The binder, an antibody Fv, covers a surface of helices, strands and a C-terminal loop on a dinitrogenase iron-molybdenum cofactor biosynthesis domain-containing protein. Every structure and binding outcome here is a computational prediction, not a measurement.

Target: MRKKIAVPVDESGILDGHFGHCKYFALLDVEKTTIVNEERVTPPPHEPGVLPKWLAENGVTDVLAGGMGHKAIQIFTYNNVNVFVGAPQLSASELAQGFLNDTIEFSANYCDH

Starting design: VH: QVQLKQSDAELVKPGASVKISCKASGYGYRYHYMHWVKQKPEQGLDWIGYIILYNGNTKYNEKFKDKVTLTADKSSSTASMHLNSLTSEDSAVYFCKRQLNFIDYWGQGTTLTVSS VL: DILMTQSHKFMSTSVGDRVSITCKASQDIEDFVAWYQQKPGRSPKVLIYSAEFRHTGVPDRFTGSGSGTDFTLTISNVQSEDLTDYFCQQQRSLPLTFGVGTKLELK

In silico complex, binder last:
Amino acid sequence: MRKKIAVPVDESGILDGHFGHCKYFALLDVEKTTIVNEERVTPPPHEPGVLPKWLAENGVTDVLAGGMGHKAIQIFTYNNVNVFVGAPQLSASELAQGFLNDTIEFSANYCDH
Amino acid sequence: QVQLKQSDAELVKPGASVKISCKASGYGYRYHYMHWVKQKPEQGLDWIGYIILYNGNTKYNEKFKDKVTLTADKSSSTASMHLNSLTSEDSAVYFCKRQLNFIDYWGQGTTLTVSS
Amino acid sequence: DILMTQSHKFMSTSVGDRVSITCKASQDIEDFVAWYQQKPGRSPKVLIYSAEFRHTGVPDRFTGSGSGTDFTLTISNVQSEDLTDYFCQQQRSLPLTFGVGTKLELK
């Protein structure tokens, strides 16, 4: 079972709460429950709908974010990318490993718009 | 990949209590909201409430708050709905459904018949 | 509670036709509407979310439209397997509420 987890990060590699305007994404390759690679990538220039499509085209299967706009979630969903919002402020690897081990709470509620 | 297995149909007497279970499988299931829905042919679909499997947090439709208690067992990946003080109005098909954002997966349904 | 009204409980059509099923919300719910299909004895299946987006694997003959209070599910080139029940659901506010359904029948 292979996954590619994307986390918006700042220059220090910590979760950036601004999905649409983050400087970097950490992309973590996962086999079963083990992170086997991590790379930091620069997203394309900000435009509506660009980031979700770009991440999906890069093979991203899951996104862990602090917050995310309704439209971005719609586009990720259309492209079969799972989105988890309300993530705590951790490094990308800590966050991804906690997600894989079911030790991180995600607090977002899509039903309470 | 994502599957929900509900417990078998129940035939019960008025005044009794019943537990309907929903076992989840698939990766990441604990981060999903587990919703419960009641369906009667003549009255359509009623949303009962949800529980978050990770932390046990619940929300109830006020219509059902005195009838239903939702629970979750992380170790068995099972959400349960407890119905008390059963009457014929509780006869219905009950569904669990697992939702992550806009995507959902439904259990097969559990038929509850309350008959004297 | 937000009331979801499907004005037609029954609609008649023929295989190959185009049919539109409507749903009206009692207040502005933006695009927070899902459309479900349900076959007899089966669980509901989501077709459309957020008013216009097809769920994975849903044929493109199903399209959703609308925003605010008025929403439409359109089925182009109706197939025999489409002759079943359709429900809208608002997902804007708790409690989540469903329309009473529209049964699509053979003319």
């Amino acid at each position: 079972m292979r996954k590619k987890i994307a986390v918006p990060v700042d220059e220090s590699g910590i979760l950036d709460g601004h999905f649409g305007h983050c400087k970097y994404f950490a992309l973590l390759d996962v086999e079963k429950t083990t992170i086997v690679n991590e790379e930091r990538v620069t997203p394309p220039p900000h435009e509506p709908g660009v980031l979700p499509k770009w991440l999906a085209e890069n093979g991203v299967t899951d996104v862990l974010a602090g917050g995310m706009g309704h439209k971005a979630i719609q586009i990720f969903t259309y492209n079969n990318v799972n989105v988890f919002v309300g993530a705590p402020q951790l490094s990308a690897s800590e966050l991804a490993q906690g997600f894989l081990n079911d030790t991180i709470e995600f607090s977002a509620n899509y039903c309470d718009h | 990949q994502v599957q929900l297995k509900q417990s078998d149909a129940e035939l019960v007497k008025p005044g009794a209590s019943v537990k309907i279970s929903c076992k989840a499988s698939g990766y990441g299931y604990r981060y999903h909201y587990m919703h419960w829905v009641k369906q009667k042919p003549e009255q359509g679909l009623d949303w009962i409430g949800y529980i978050i499997l990770y932390n046990g947090n619940t929300k109830y439709n006020e219509k059902f708050k005195d009838k239903v208690t939702l629970t979750a067992d992380k170790s068995s990946s099972t959400a349960s709905m407890h119905l008390n003080s059963l009457t014929s109005e509780d006869s219905a098909v009950y569904f669990c459904k697992r939702q992550l954002n806009f995507i959902d997966y439904w259990g097969q349904g559990t038929t509850l018949t309350v008959s004297s | 509670d937000i009331l979801m009204t499907q004005s037609h409980k029954f609609m008649s059509t023929s295989v190959g036709d185009r049919v539109s099923i409507t749903c009206k919300a009692s207040q502005d719910i933006e695009d927070f509407v899902a459309w479900y299909q349900q076959k007899p004895g089966r669980s509901p299946k989501v077709l459309i979310y957020s008013a216009e987006f097809r769920h994975t694997g849903v044929p493109d003959r199903f399209t959703g439209s609308g925003s605010g209070t008025d929403f439409t599910l359109t089925i182009s080139n109706v197939q025999s397997e489409d002759l079943t029940d359709y429900f809208c659901q608002q997902q804007r506010s708790l409690p989540l509420t469903f329309g009473v359904g529209t049964k699509l029948e053979l003319k």

H: and L: mark the binder's heavy and light chains, each numbered sequentially; unprefixed residues belong to the target. Initially, the heavy chain covers the strand around F84 and the stretch from F99 to Y110, while the light chain meets H113 and shares the H70–Y78 helix. The parent is the best design so far.

## Trial 1

With H:I103F and L:F53Y, predicted recognition is far poorer than the parent's. H:I103 in CDR-H3 rests against T77, and L:F53 in CDR-L2 against Q74 and Y78. Both side chains grow, possibly crowding the helix, but no reliable pose emerges to confirm this.

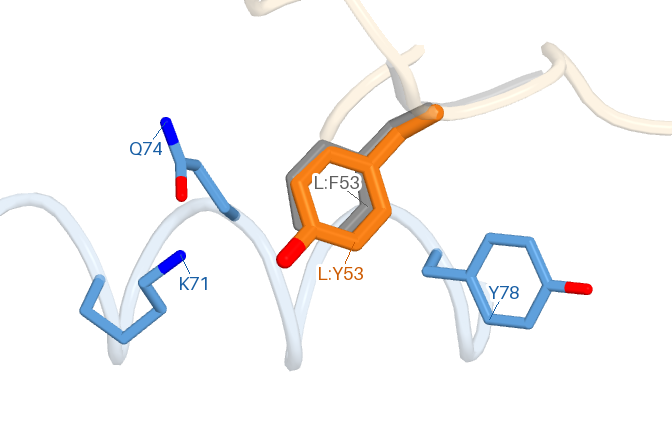
L:F53Y overlaid on the parent's pose near K71, Q74 and Y78, with the old side chain gray, the new orange and target residues blue. In every panel, a dashed line is a polar contact in that particular model; the text follows the consensus of the predictions, so the two can differ.

## Trial 2

The H:Y27F, L:Y49E variant is predicted to bind much more weakly. These tyrosines hydrogen-bond to the target backbone, H:Y27 at L100 and framework L:Y49 at Q74 and Y78. Neither replacement keeps the donor hydroxyl, which may explain the uncertain placement.

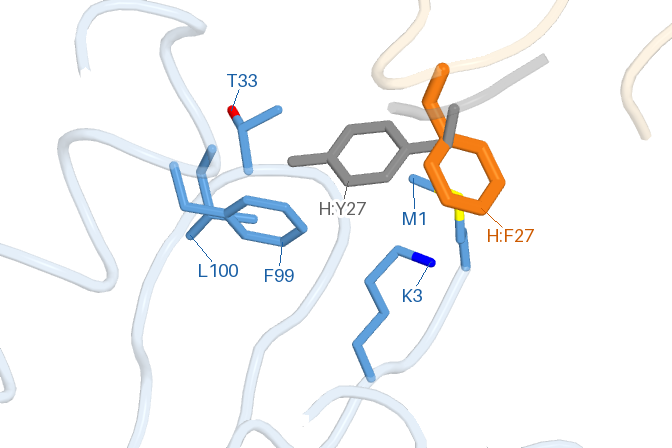
H:Y27F overlaid on the parent's pose near K3, F99 and L100.

## Trial 3

Following H:R30S and L:F32L, predicted binding is enhanced. In CDR-H1, serine trades a salt bridge to D102 for a hydrogen bond, and H:Y54 and H:K74 also reach D102. In CDR-L1, leucine only grazes H70 and H113, where phenylalanine packed. Smaller side chains may let the heavy chain settle closer. Both edits carry forward.

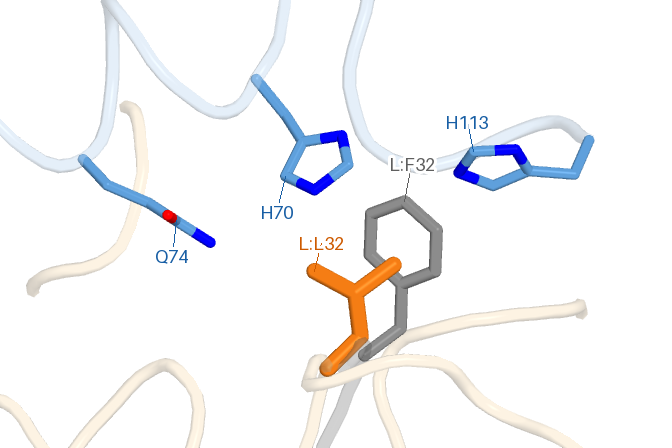
L:F32L near H70, Q74 and H113.

## Trial 4

In the screen, H:Y54S with H:Q99E is predicted to strengthen binding greatly. Serine gives up the CDR-H2 tyrosine's contacts along D102–E105. H:E99 in CDR-H3 keeps the hydrogen bond to Y110 and now packs against it, as do H:Y33 and H:H35. Carboxylate is a strong acceptor for a tyrosine hydroxyl, so Y110 may be better held, though neither edit is isolated. Both are kept.

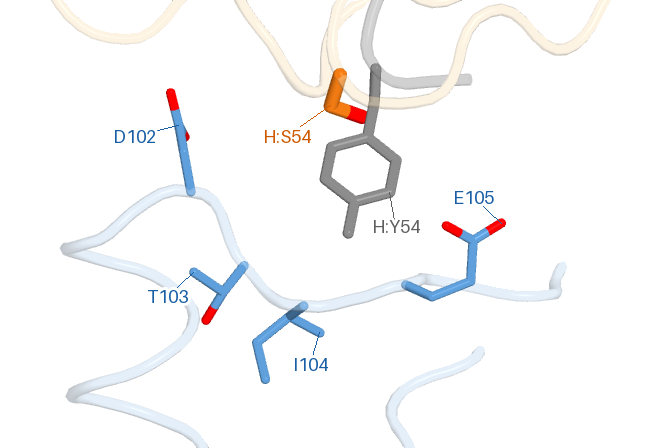
H:Y54S near D102, T103, I104 and E105.

## Trial 5

With H:N57K and L:R92Y, predicted recognition about equals the parent's. The CDR-H2 lysine gains a salt bridge to E105. In CDR-L3, where arginine brushed C111, tyrosine packs against H113 and hydrogen-bonds to it through its backbone. Added contacts need not improve a design, and the parent stays.

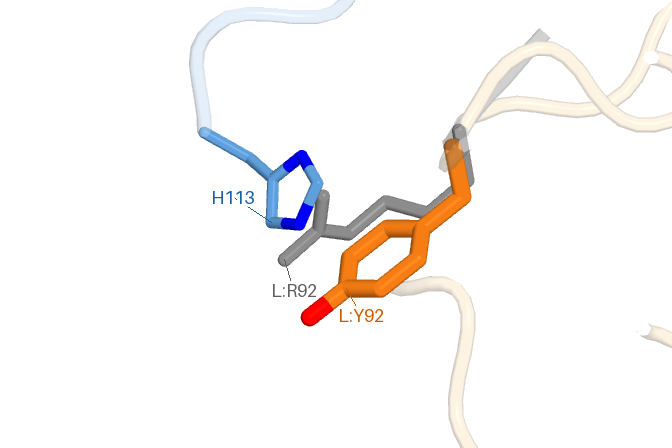
L:R92Y beside H113.

## Trial 6

Against the parent, the H:L100W, L:Q91D variant is expected to bind far more weakly, and its pose is unresolved. Tryptophan may be too large where leucine meets N82 and F84. Aspartate adds charge to CDR-L3, where glutamine skims Y110, C111 and H113.

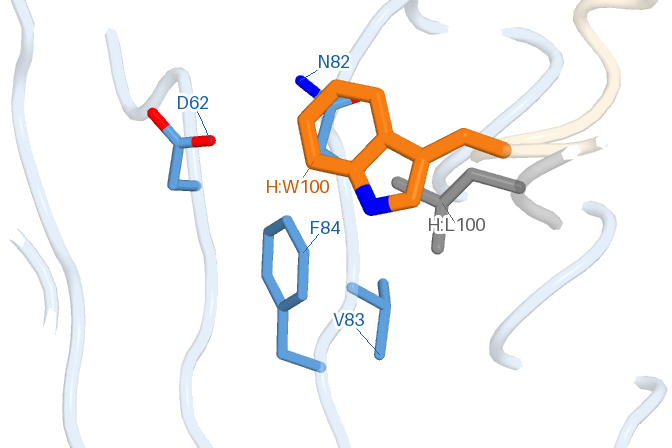
H:L100W overlaid on the parent's pose near N82, V83 and F84.

## Trial 7

After H:H32Y, H:I52D and L:R92Y, modelled binding is enhanced. L:Y92 again engages H113. H:Y32 loses histidine's faint contact with F84, and H:D52 just reaches F106, whereas isoleucine had no stable partner. Nearby, H:Y29 now packs against K3, L100 and D102. Since L:R92Y brought no gain alongside H:N57K, the heavy-chain edits may help by reshaping their loops. All three carry forward.

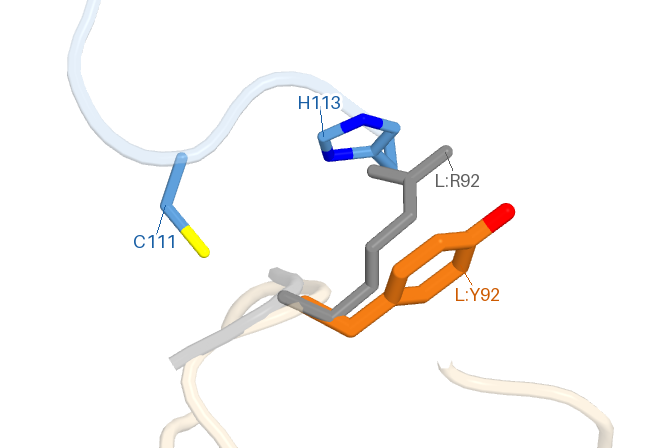
L:R92Y near C111 and H113.

## Trial 8

L:L32Y with L:F53V is predicted to weaken binding sharply, leaving no dependable pose. Tyrosine may fit poorly against H70, although phenylalanine was accommodated there, and valine may be too short to cover Q74 and Y78.

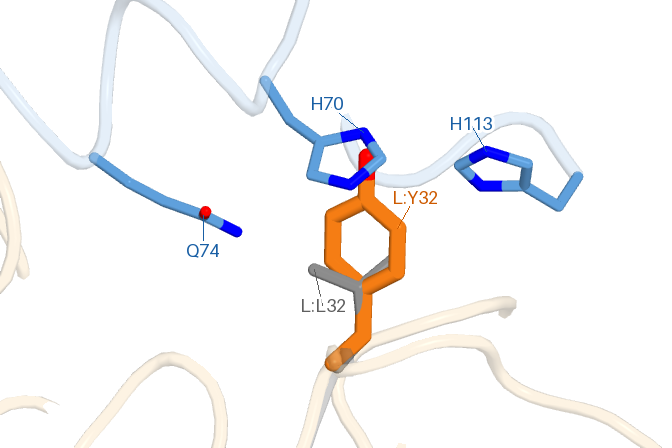
L:L32Y overlaid on the parent's pose near H70, Q74 and H113.

## Trial 9

In the H:Y31R, L:Q91E variant, computed recognition is far poorer. In the parent, H:Y31 nestles among F84, F99, I104 and F106 and hydrogen-bonds to the surrounding backbone, while L:Q91 now hydrogen-bonds to Y110. Charge may be costly at either site, but the variant cannot be placed reliably.

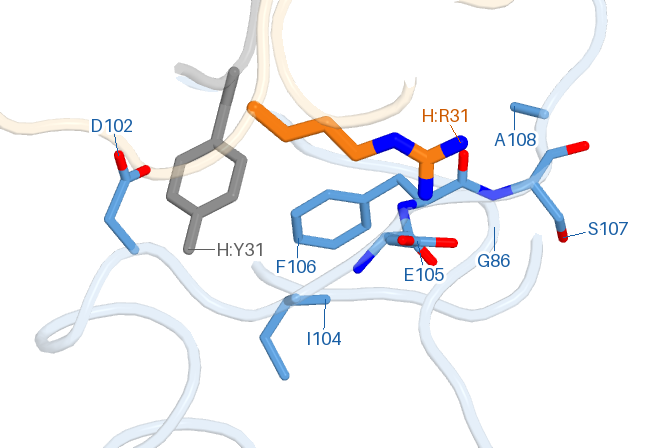
H:Y31R overlaid on the parent's pose near D102, I104 and F106.

## Trial 10

The H:Y29N, H:Y31L, L:L32K variant is predicted to bind much more weakly, with no convincing pose. CDR-H1 loses the rings that cover L100 and fill the pocket by F99. Lysine at H70 also brings positive charge near K71, a possible further cost.

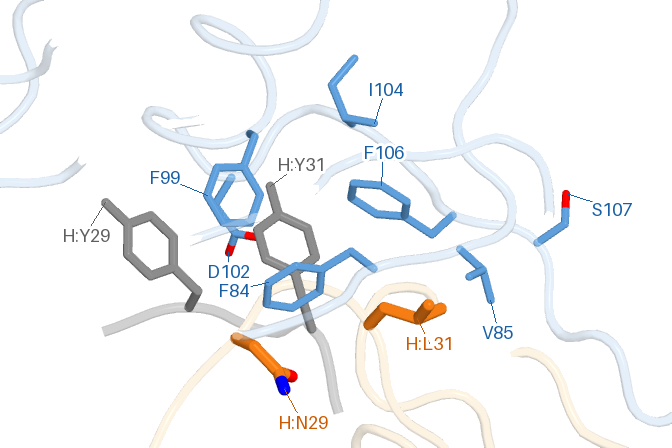
H:Y31L and H:Y29N, with F84, F99, D102, I104 and F106.

## Trial 11

Following H:Y29L and H:N55H, predicted binding is greatly reduced. Leucine fails to hold K3, L100 or D102. Histidine loses asparagine's hydrogen bond to the F106 backbone and merely grazes E105. New light-chain contacts at D112 and H113 apparently cannot compensate.

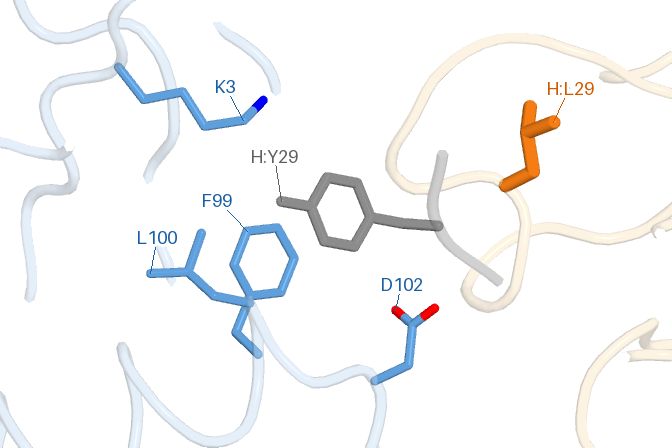
H:Y29L near K3, F99, L100 and D102.

## Trial 12

The screen predicts that L:F53E with L:Y92Q weakens binding severely. No trustworthy pose results. Both edits replace rings with flexible polar side chains, which probably cover Q74, Y78 and H113 less well.

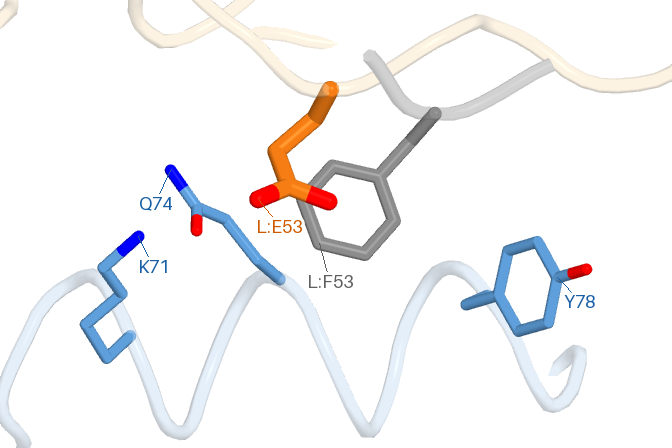
L:F53E near K71, Q74 and Y78.

## Trial 13

With H:I103P and L:S93G, modelled recognition is far poorer and the placement uncertain. H:I103 packs against T77, while L:S93 only brushes C111 and H113. Proline restricts a backbone and glycine loosens it, so either CDR3 could be distorted.

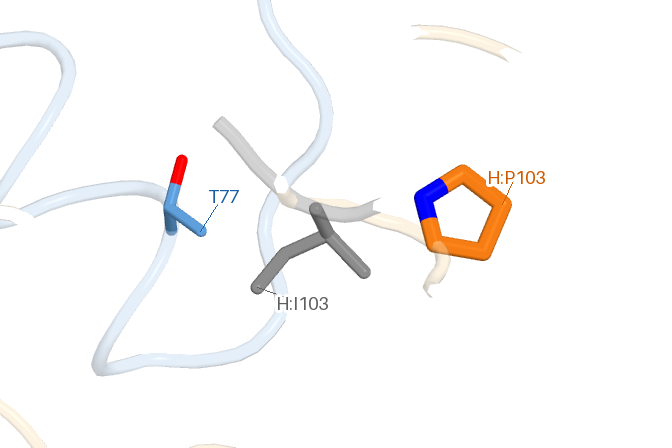
H:I103P overlaid on the parent's pose beside T77.

## Trial 14

Relative to the parent, the H:Y31V, L:D31T variant is expected to bind far more weakly, with no settled pose. Valine lacks tyrosine's reach and hydroxyl. L:D31 hydrogen-bonds to H70 and Q74 and forms a salt bridge with K71, which neutral threonine cannot make.

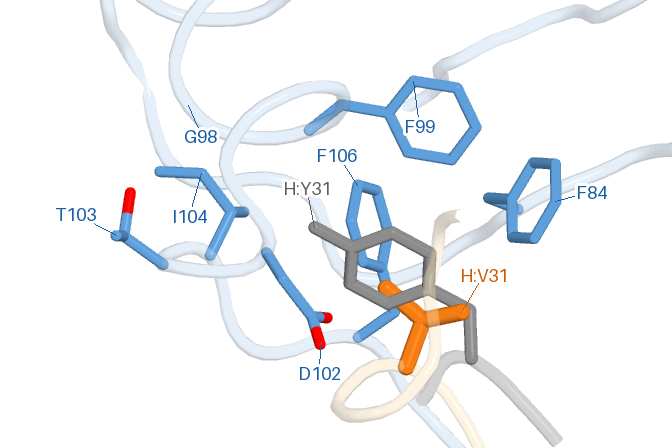
H:Y31V near F84, F99, I104 and F106.

## Trial 15

After L:Q91E and L:Y92K, predicted binding is much reduced. Glutamate loses Y110 and only skims H113, while lysine leaves H113 and brushes C111. Y110 already pairs with H:E99, so another acid nearby may be unwelcome.

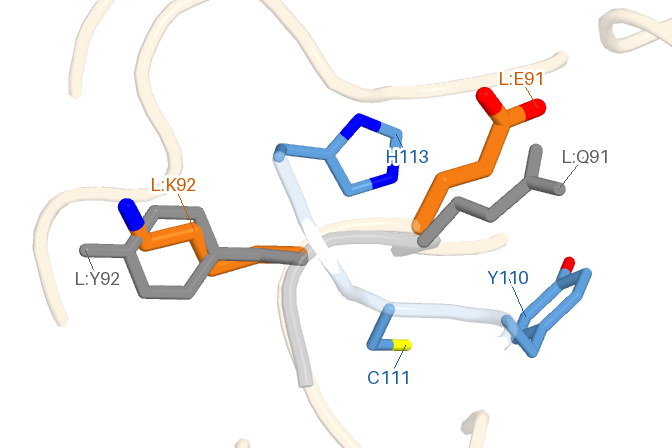
L:Q91E and L:Y92K near Y110, C111 and H113.

## Trial 16

Together, H:S30H, L:E30Y and L:L96W are predicted to weaken binding greatly. In the parent, H:S30 hydrogen-bonds to D102, L:E30 grazes H70 and L:L96 packs against Y110. Every replacement is bulkier, suggesting crowding, though no reliable pose shows where.

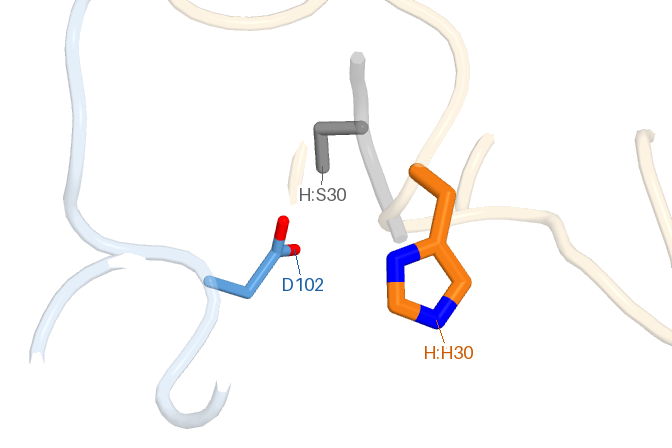
H:S30H overlaid on the parent's pose beside D102.

## Trial 17

In the H:Y31F, H:I103Y, L:R54I variant, predicted recognition is far poorer. Phenylalanine keeps most of the pocket packing but loses the hydrogen bonds to G98, F99, T103 and I104. The pose shifts: H:Y103 meets N82 instead of T77, L:I54 bonds through its backbone to Q74 where arginine brushed Y78, and H:Y29 disengages. The missing hydroxyl is a plausible but unisolated cause.

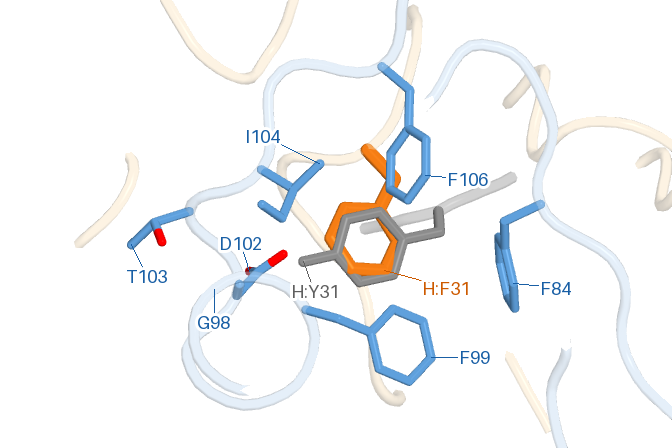
H:Y31F near G98, F99, T103 and I104.

## Trial 18

The H:F102Y, L:L32Q variant is predicted to bind much more weakly and finds no clear pose. H:F102 lies against I73 and Q74, and L:L32 against H70. Both edits add polar groups that may be buried without partners.

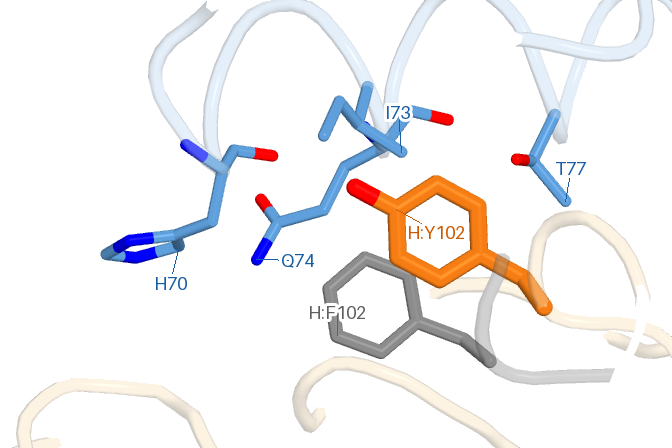
H:F102Y overlaid on the parent's pose near H70, I73, Q74 and T77.

## The resulting design

The best design comes from trial 7 and carries H:R30S, H:H32Y, H:I52D, H:Y54S, H:Q99E, L:F32L and L:R92Y. It has a confidently modelled interface and is predicted to bind far better than the start.

Final design: VH: QVQLKQSDAELVKPGASVKISCKASGYGYSYYYMHWVKQKPEQGLDWIGYIDLSNGNTKYNEKFKDKVTLTADKSSSTASMHLNSLTSEDSAVYFCKRELNFIDYWGQGTTLTVSS VL: DILMTQSHKFMSTSVGDRVSITCKASQDIEDLVAWYQQKPGRSPKVLIYSAEFRHTGVPDRFTGSGSGTDFTLTISNVQSEDLTDYFCQQQYSLPLTFGVGTKLELK

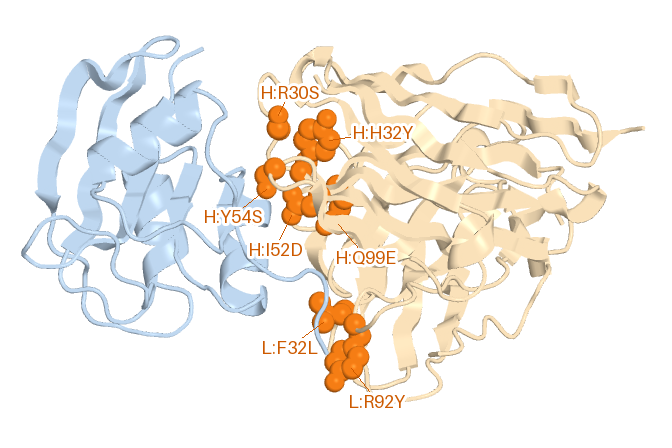
The final complex, with the target pale blue, the binder pale orange and side chains that differ from the start as orange spheres.

## What the target wants

Because edits always came in groups, single-position preferences are inferences. The predictions favor tyrosine at H:31, with its ring among F84, F99 and F106 and its hydroxyl available to the backbone. Beside it, they favor an aromatic H:29 over L100 and a small polar H:30 at D102. Y110 suits an acceptor at H:99, a neutral amide at L:91 and surrounding packing, while H113 suits a ring at L:92.

Along the helix and strand, the predictions favor nonpolar side chains of the present size at H:100, H:102, H:103, L:32 and L:53, tyrosine at L:49 and an acid at L:31 facing K71. They disfavor enlarging snug side chains, adding polarity at nonpolar contacts, placing an acid at L:91 and removing hydroxyls that bond to the target backbone.